# Design review: a minibinder for a DUF1707 domain-containing protein

The target is a DUF1707 domain-containing protein from Actinomycetota, or possibly one domain of it.

Target sequence: MSMDMLQNLLGGGQKRKEYEDFVGRYDQGEPWEGIDDDEAVSRHDEIASHLSEDDYELSAREAFERLSPQQRKELGRMMRQQGKQRQVDLGEFDSDDEERYSDPQHLARMTRQVRKQKPDMMSQLLGGGGGGCGGGRGGVGGMLSNPVAKAALAGVAAMAAKRIFKK

Starting binder sequence: SQFSEPEQLFIFIFYRRMQRLLRRRRAAGGGLDEDFIRRLYRDYRRKKRKAERYYRRRYRRHGLHHHHDEFRHLDEVFELMVELLRQEQ

The predicted pose of the binder on its target:
């Protein structure tokens, strides 16, 4: 009721419709072919810019729960490797034991820590950061994108959108 | 509507946050009083500034003039959201 009143007062609702459509495509599941890398990054970065640290972590946990344990380990490995290359302090979430990364909560807190220090690093997981100024046409690193990273970024955005736009 | 698409998104997201914070406050025995509204306003200003930085970066990346005031109405809208929150009671 209150969300419908708010939508009527504001007029339009194009952003709500865009995120509801995005959520529908994410819910189709692997391989998420209805969502390309650019959209996963764009939706994630936009909605995350509006979330508190706690809401971001919750959305990340929910998204990572939908990944397999192997996919979570792969995501944690990527973040650790990229974080070390960029001198990100992973703190207590840095571990040589990859089994820790299979825990969605551990991974979500790690993601929160990484994003706090390097806000653009999450988007760089899909394309590699090396071509940021020169590689603009779908990214020079776009051929190196990882489907797990796409699923993670899209999932965070989708879980947040579900919570925001639910009745 | 006079609200830009970024404004609409911010308002939807922040209103949901206001609802959630009020539910937590009521579970702890509090309510929608002046002290809580002041805290909501400080949070509102902080979140608005964060969103402005995101859109400024995005516009700069796409070569657009970053003088766009996508959020020119948000200074006026906080009181409206508080009133909507009261009506939900």
């Amino acid at each position: 009721m209150s969300m419908d009143m708010l939508q009527n007062l504001l007029g339009g609702g194009q952003k709500r419709k865009e995120y509801e459509d995005f959520v529908g495509r994410y819910d189709q599941g692997e391989p998420w072919e209805g969502i390309d890398d650019d959209e996963a990054v764009s939706r994630h970065d936009e909605i995350a810019s509006h979330l508190s640290e706690d809401d971001y972590e919750l959305s990340a946990r929910e998204a990572f729960e939908r990944l397999s344990p192997q996919q979570r380990k792969e995501l944690g490995r990527m973040m650790r490797q990229q974080g070390k290359q960029r001198q990100v302090d992973l703190g207590e979430f840095d571990s040589d034991d990859e089994e820790r990364y299979s825990d969605p909560q551990h991974l979500a807190r790690m993601t929160r820590q990484v994003r706090k220090q390097k806000p653009d690093m999450m988007s760089q997981l899909l394309g590699g950061g090396g071509g940021g100024c020169g590689g603009g046409r779908g990214g020079v690193g776009g051929m190196l994108s990882n489907p797990v990273a796409k699923a993670a970024l899209a999932g965070v955005a989708a879980m947040a959108a579900k919570r925001i736009f639910k009745k | 509507s006079q609200f830009s698409e970024p404004e609409q998104l911010f308002i939807f997201i922040f209103y949901r946050r206001m609802q959630r914070l009020l539910r937590r406050r009521r579970a702890a025995g509090g309510g929608l009083d002046e002290d809580f509204i002041r805290r909501l306003y400080r949070d509102y200003r902080r979140k608005k500034r964060k969103a402005e930085r995101y859109y400024r970066r995005r516009y700069r990346r796409h070569g657009l003039h970053h003088h766009h005031d996508e959020f020119r109405h948000l200074d006026e809208v906080f009181e409206l959201m508080v009133e909507l929150l009261r009506q939900e009671q």

All structures here are computed models, and all binding outcomes are predictions drawn from them rather than measurements.

## 1. p.Ile13Trp

Ile13, in the binder's first helix, rests against target His50 and Ile164. Carrying p.Ile13Trp, the binder is greatly impaired in predicted binding relative to the starting design, which remains the reference. No reliable placement emerges for the mutant, so its contacts cannot be read. The bulky indole is probably too large for this site.

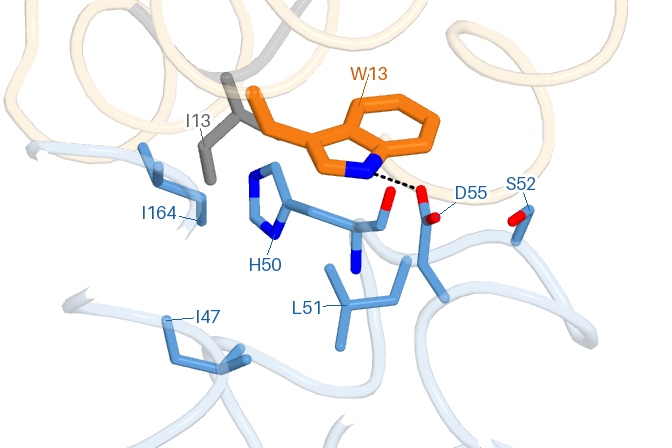
The p.Ile13Trp site with target His50, Asp55 and Ile164; close-ups show the old side chain in gray, the new one in orange and target residues in blue. The close-ups each come from a single predicted structure, whose polar contacts are dashed; a bond that most other predictions lack is treated as absent in the text.

## 2. p.Ile13Val

This mutation shortens the same isoleucine, between target His50 and Ile164, by one carbon. The result is predicted to be a far better binder, and it becomes the reference. Val13 keeps both partners, while binder Gln8 gains contact with target Lys15 and binder Tyr54 hydrogen-bonds to the backbone of target Glu46. Taken with the tryptophan result, this suggests a tight space where a smaller hydrophobic group lets the surrounding surfaces settle together.

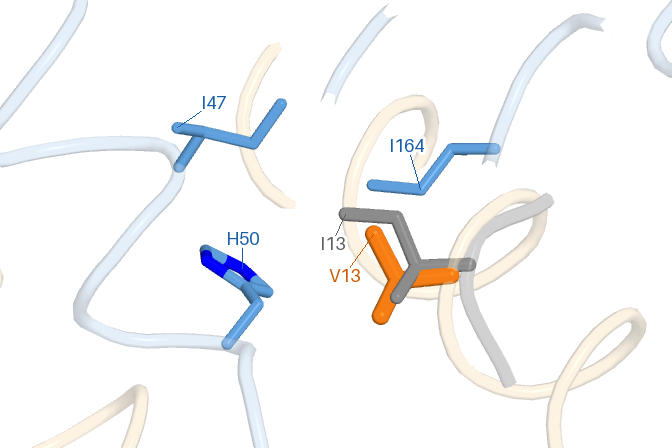
The p.Ile13Val site with target Ile47, His50 and Ile164.

## 3. p.Asp35Glu

Binder Asp35, in the second helix, has no persistent contact with the target. Following p.Asp35Glu, predicted affinity is maintained, and the reference stands. Glu35 is equally uninvolved, as expected for a charge-preserving change away from the interface.

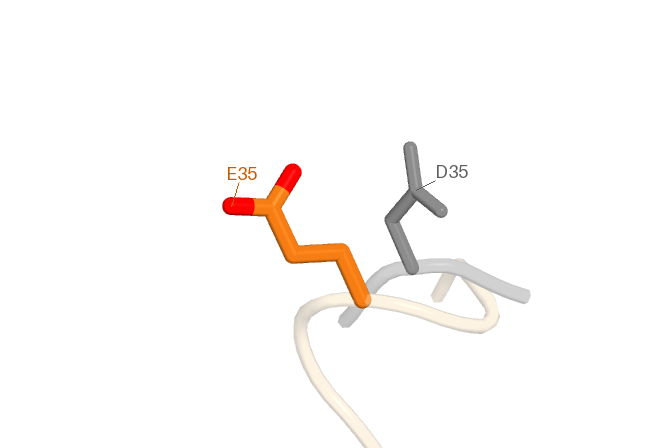
The p.Asp35Glu site, with no target residue near enough to draw.

## 4. p.Phe12Leu

Phe12, in the binder's first helix, lies against target Leu9, Leu10, Arg16 and Phe165. With p.Phe12Leu in place, the target is expected to find the binder a much looser partner than the reference, so the mutation is dropped. Leu12 keeps target Leu10 and Phe165 and reaches Gln7, but loses Leu9 and Arg16. Binder Gln8 also loses its backbone hydrogen bonds to target Gln14 and Lys15. Leucine probably cannot fill the space of a broad, flat ring, and neighboring contacts suffer with it.

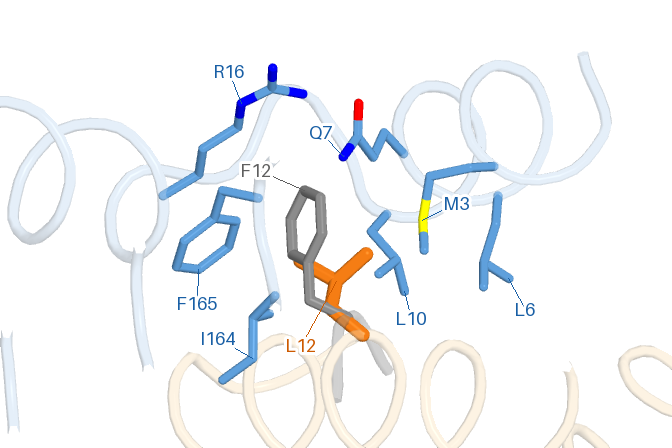
The p.Phe12Leu site with target Gln7, Leu10, Arg16 and Phe165.

## 5. p.Gln2Pro

Gln2, in the binder's N-terminal loop, touches target Met5. Carrying p.Gln2Pro, the binder is improved in modelled binding and becomes the new reference. Pro2 only grazes target Leu10 and Gly11. However, binder Ser1 gains a backbone hydrogen bond with target Gly11, binder Gln8 reaches target Gly13, and binder Phe12 reaches target Leu6, although binder Phe3 leaves target Leu9. Proline restricts the backbone and may hold the loop in a favorable shape.

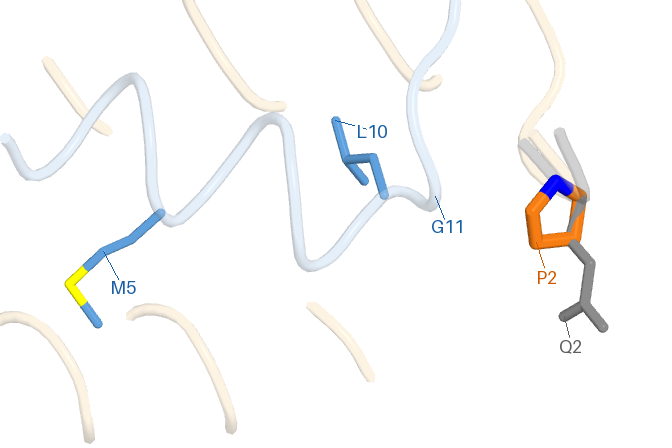
The p.Gln2Pro site with target Met5, Leu10 and Gly11.

## 6. p.Lys47Gln

Lys47, in the binder's second helix, just brushes target Leu51 and Ser52. The p.Lys47Gln binder is predicted to be on par with the reference and is not kept. Gln47 makes no lasting contact, and binder Tyr54 loses its hydrogen bond to the backbone of target Glu46. Neither that bond nor the lysine's charge appears essential.

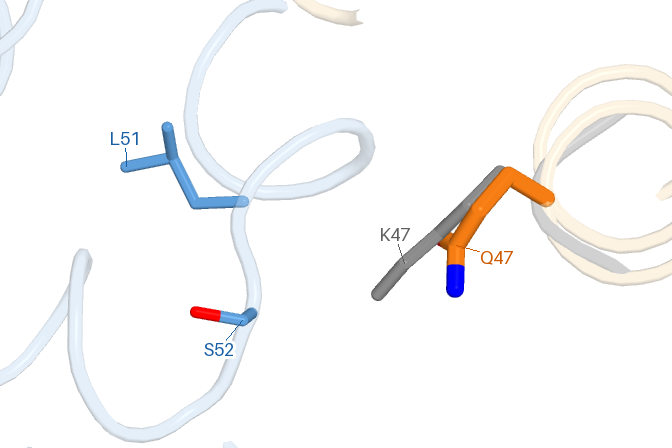
The p.Lys47Gln site with target Leu51 and Ser52.

## 7. p.Ala51Val

Binder Ala51, one helical turn along, makes marginal contact with target His50. Computed affinity after p.Ala51Val holds level, leaving the reference in place. Val51 sits more fully against the histidine. There seems to be room for the extra methyl groups, but little reward for them.

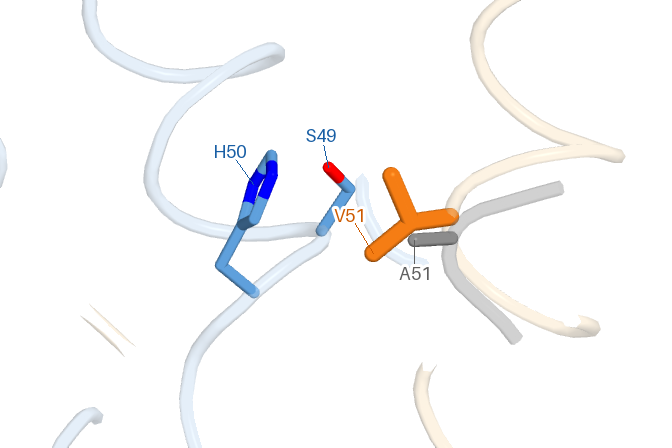
The p.Ala51Val site with target Ser49 and His50.

## 8. p.Gln8Asp

Gln8, in the binder's first helix, contacts target Gly13 and Lys15 and hydrogen-bonds to the backbone of Gln14 and Lys15. If p.Gln8Asp is introduced, the target is predicted to find the binder a far looser partner, and the reference is retained. Asp8 touches only target Leu9, while binder Ser1 and Phe3 lose their hold on target Leu10 and Gly11. Aspartate is shorter and lacks the amide's hydrogen-bond donor, which probably prevents it from securing this stretch of backbone. A negative charge near target Lys15 does not compensate.

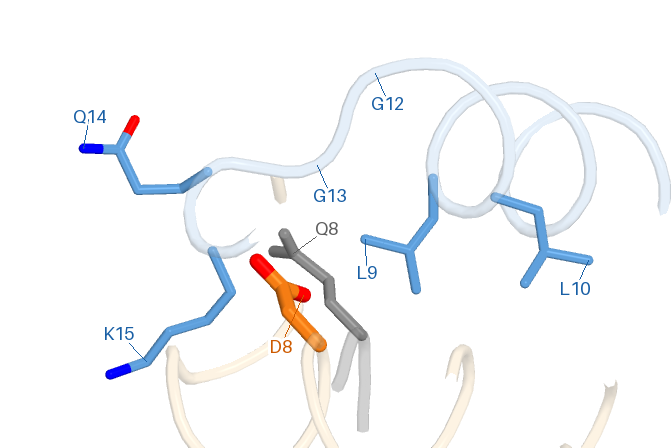
The p.Gln8Asp site with target Leu9, Gly13, Gln14 and Lys15.

## 9. p.Glu5Leu

Glu5, early in the binder's first helix, forms a salt bridge with target Lys15 but also sits near the like charge of Glu18. Carrying p.Glu5Leu, the binder is essentially unchanged in predicted binding, so glutamate stays. Leu5 leans against target Gln14 and Lys15. Losing the salt bridge may be offset by the new packing and by relief from repulsion.

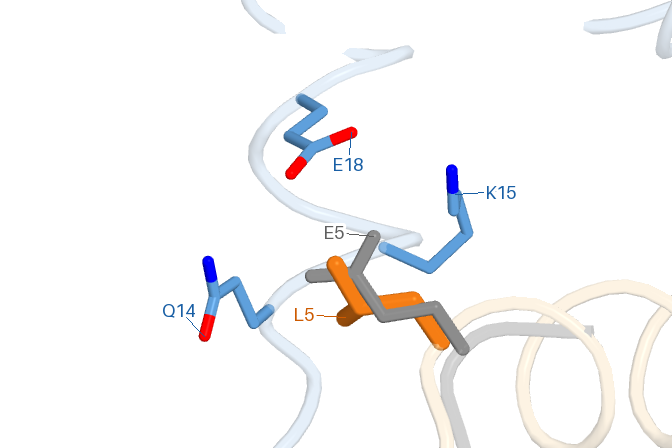
The p.Glu5Leu site with target Gln14, Lys15 and Glu18.

## 10. p.Arg61Gly

Arg61, late in the binder's second helix, forms a salt bridge with target Asp120. The p.Arg61Gly variant is expected to bind about as well as the reference and is set aside. Gly61 has no stable partner on the target. The ion pair probably contributes little, as is common where water competes for peripheral charges.

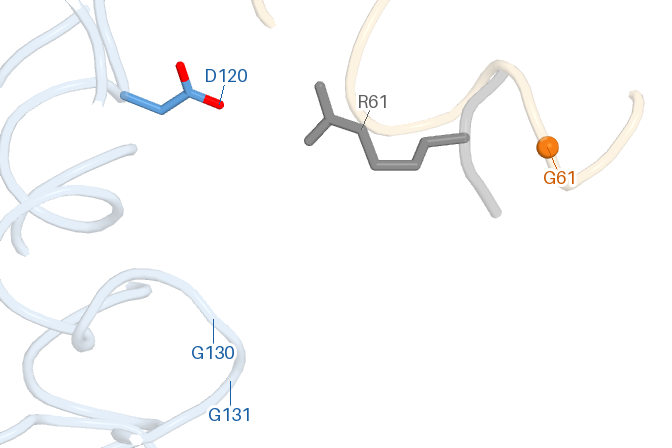
The p.Arg61Gly site with target Asp120, Gly130 and Gly131.

## 11. p.Phe12Ile

In the current reference, binder Phe12 nestles among target Met3, Leu6, Gln7, Leu10, Arg16 and Phe165. Predicted affinity following p.Phe12Ile decreases sharply, and phenylalanine is retained. Ile12 adds target Ile164 but gives up Leu6 and Arg16, and binder Gln8 loses its packing against target Gly13 and Lys15. As with leucine, hydrophobicity alone seems insufficient without the ring's size and shape.

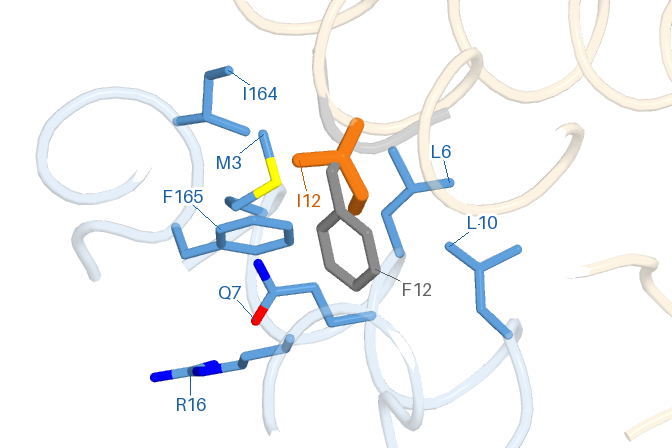
The p.Phe12Ile site with target Met3, Leu6, Leu10, Arg16, Ile164 and Phe165.

## 12. p.Lys50Tyr

Lys50, in the binder's second helix, hydrogen-bonds to the backbone of target Leu51, close to the positive charge of target Arg115. Given p.Lys50Tyr, the target is expected to find the binder a looser partner, so the reference stands. Tyr50 contacts target Ser49, Arg115, Lys118 and Pro119 and hydrogen-bonds to Arg115. Yet the Leu51 bond disappears, binder Gln8 loses its bond to the backbone of target Gln14, and binder Arg57 ends up near the like charge of target Lys118. The new contacts may come at the expense of more valuable ones.

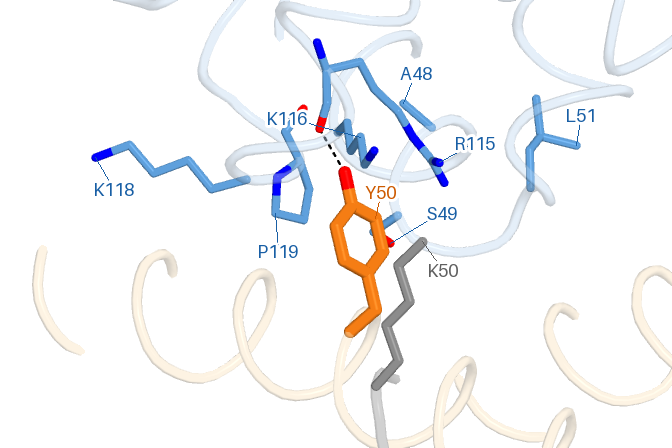
The p.Lys50Tyr site with target Ser49, Leu51, Arg115, Lys118 and Pro119.

## 13. p.Glu88Phe

Glu88, near the end of the binder's third helix, hydrogen-bonds to target Ser2. Carrying p.Glu88Phe, the binder shows no clear change in modelled binding, and the mutation is not adopted. Phe88 finds no consistent partner, and the binder shifts: its N-terminal loop trades target Leu10 and Gly11 for Met1 and Met5. The Ser2 bond looks dispensable, though the rearrangement makes its contribution hard to isolate.

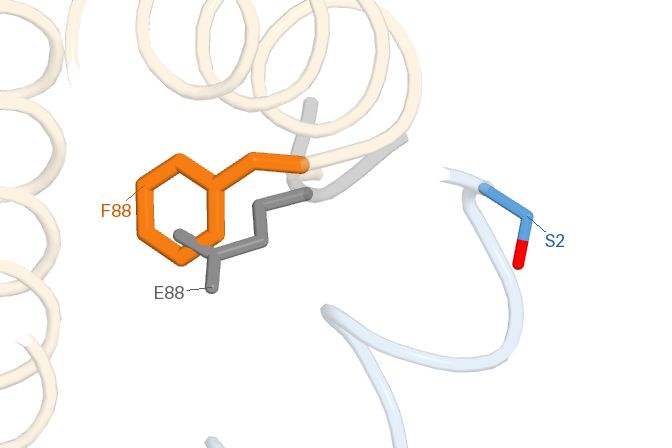
The p.Glu88Phe site with target Ser2.

## 14. p.Phe3Met

Phe3, in the binder's N-terminal loop, rests on target Leu10. The p.Phe3Met variant is predicted to be a poorer binder than the reference and is dropped. Met3 contacts target Met1 instead, and binder Ser1 loses its hydrogen bonds to the backbone of target Leu10 and Gly11. A rigid ring may seat the loop on Leu10 better than a flexible thioether chain can.

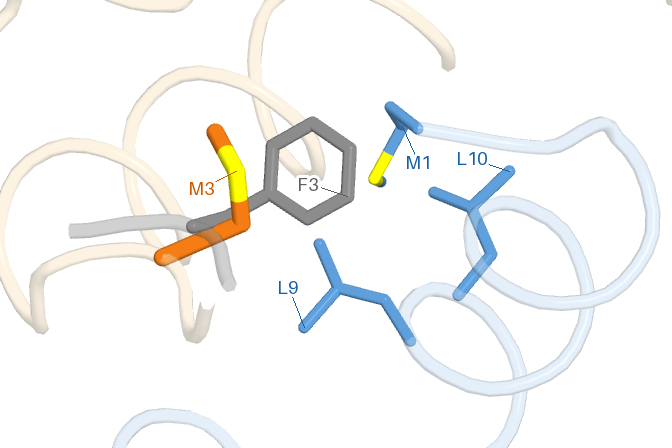
The p.Phe3Met site with target Met1, Leu9 and Leu10.

## 15. p.Phe12Arg

This step places a positive charge where binder Phe12 meets target Met3, Leu6, Gln7, Leu10, Arg16 and Phe165. Computed affinity falls steeply with p.Phe12Arg, and the reference is kept. The mutant cannot be positioned on the target with confidence. Burying a guanidinium group in a largely nonpolar pocket, beside target Arg16, would plausibly add a penalty to the loss of the ring.

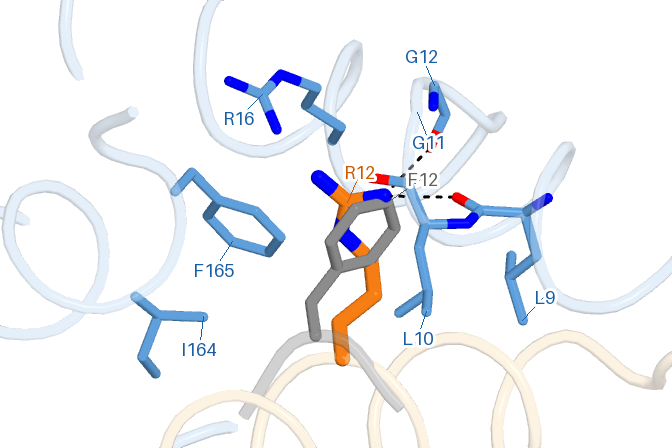
The p.Phe12Arg site with target Leu10, Arg16, Ile164 and Phe165.

## 16. p.Leu84Ile

Leu84, in the binder's third helix, touches target Met5 and Leu6. With p.Leu84Ile, the target is predicted to find the binder an unchanged partner, so leucine stays. Ile84 keeps only Met5, and binder Ile11 loses target Leu6 and Leu10, while binder Gln8 picks up Leu10. This hydrophobic edge appears to tolerate some repacking.

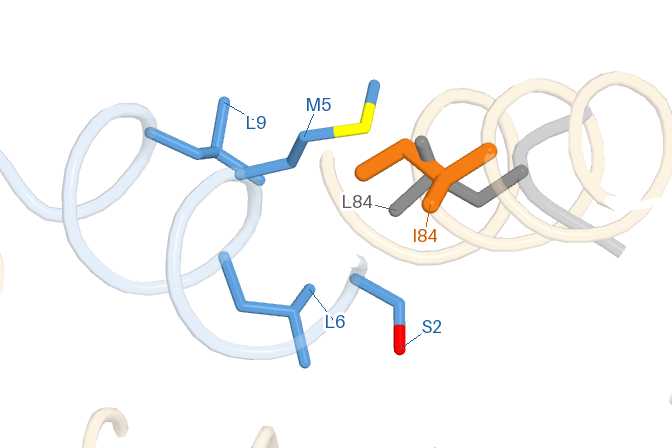
The p.Leu84Ile site with target Met5, Leu6 and Leu9.

## 17. p.Arg58Tyr

Arg58, in the binder's second helix, makes no sustained contact with the target. Carrying p.Arg58Tyr, the binder is improved in predicted binding and becomes the reference. Tyr58 makes no sustained contact either. Elsewhere, binder Gln8 gains target Leu10 and binder Lys50 gains target Ser49, while the bond between binder Ser1 and target Gly11 lapses. These small shifts do not clearly explain the gain; removing a charge from an arginine-rich helix might help indirectly.

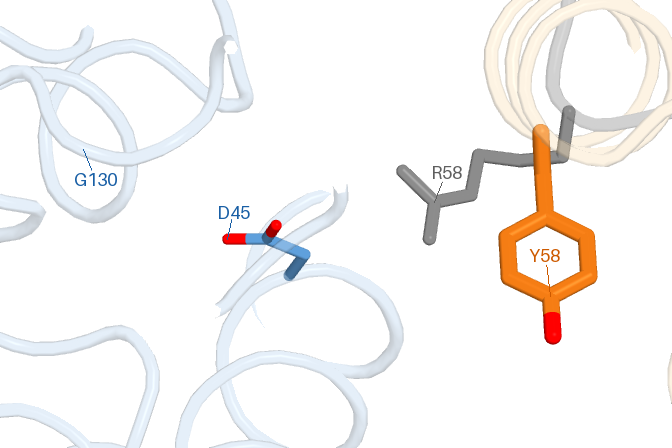
The p.Arg58Tyr site with target Asp45 and Gly130.

## 18. p.Arg16Met

Arg16, in the binder's first helix, lies along target Met3, Ile164 and Lys166 and hydrogen-bonds to the backbone of Arg163, Ile164 and Lys166. The p.Arg16Met variant is predicted to bind less well than the reference, and arginine is retained. Met16 touches target Arg163 and Ile164 but makes none of those bonds, and binder Lys50 loses target Ser49 and Leu51. Arginine probably caps exposed carbonyls at the end of the target's last helix, which methionine cannot do.

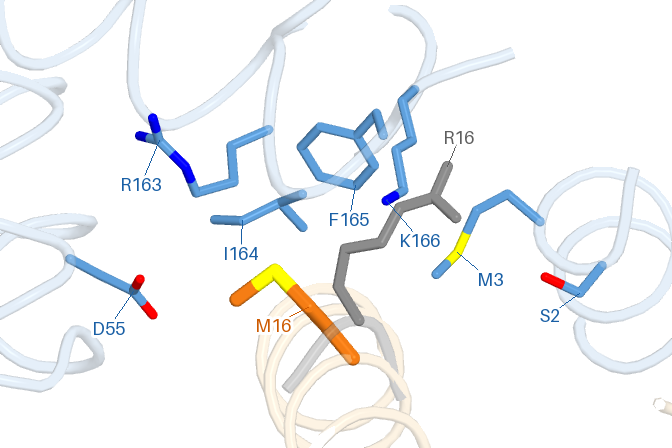
The p.Arg16Met site with target Met3, Arg163, Ile164 and Lys166.

## What the predictions favor for this target

The best design carries p.Gln2Pro/p.Ile13Val/p.Arg58Tyr. It is predicted to bind far better than the starting design, with a confidently modelled interface.

Final binder sequence: SPFSEPEQLFIFVFYRRMQRLLRRRRAAGGGLDEDFIRRLYRDYRRKKRKAERYYRRYYRRHGLHHHHDEFRHLDEVFELMVELLRQEQ

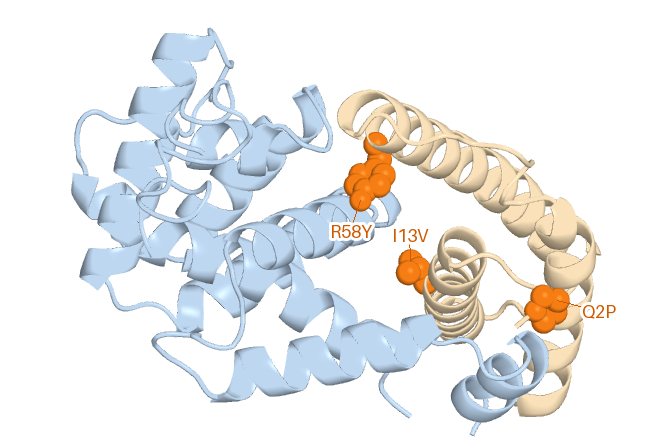
The final complex, with the target in pale blue, the binder in pale orange and the side chains that differ from the start as orange spheres.

The predictions place the most sensitive positions in the binder's first helix. They favor phenylalanine at 12, in the pocket around target Leu6, Leu10 and Phe165, and a compact valine at 13, against target His50 and Ile164. On either side, they favor side chains that hydrogen-bond to the target's backbone: binder Gln8 to target Gln14 and Lys15, and binder Arg16 to target Arg163, Ile164 and Lys166.

Supporting preferences in the binder are Pro2 and Phe3 in the loop near target Leu10, Lys50 reaching the backbone of target Leu51, and Tyr58, whose benefit remains unexplained. Binder Leu9, Tyr54 and Tyr55 also cover the surface around target Glu46, but are untested. Binder positions 5, 35, 47, 51, 61, 84 and 88 each accept the substitution tried, with no clear gain.

The predictions argue against bulk at binder position 13, an aliphatic or positively charged replacement at 12, methionine at 3, and any trade of the backbone hydrogen bonds at 8, 16 or 50 for packing or contacts elsewhere. In these models, a close fit and well-placed hydrogen-bond donors matter more than added surface or peripheral salt bridges.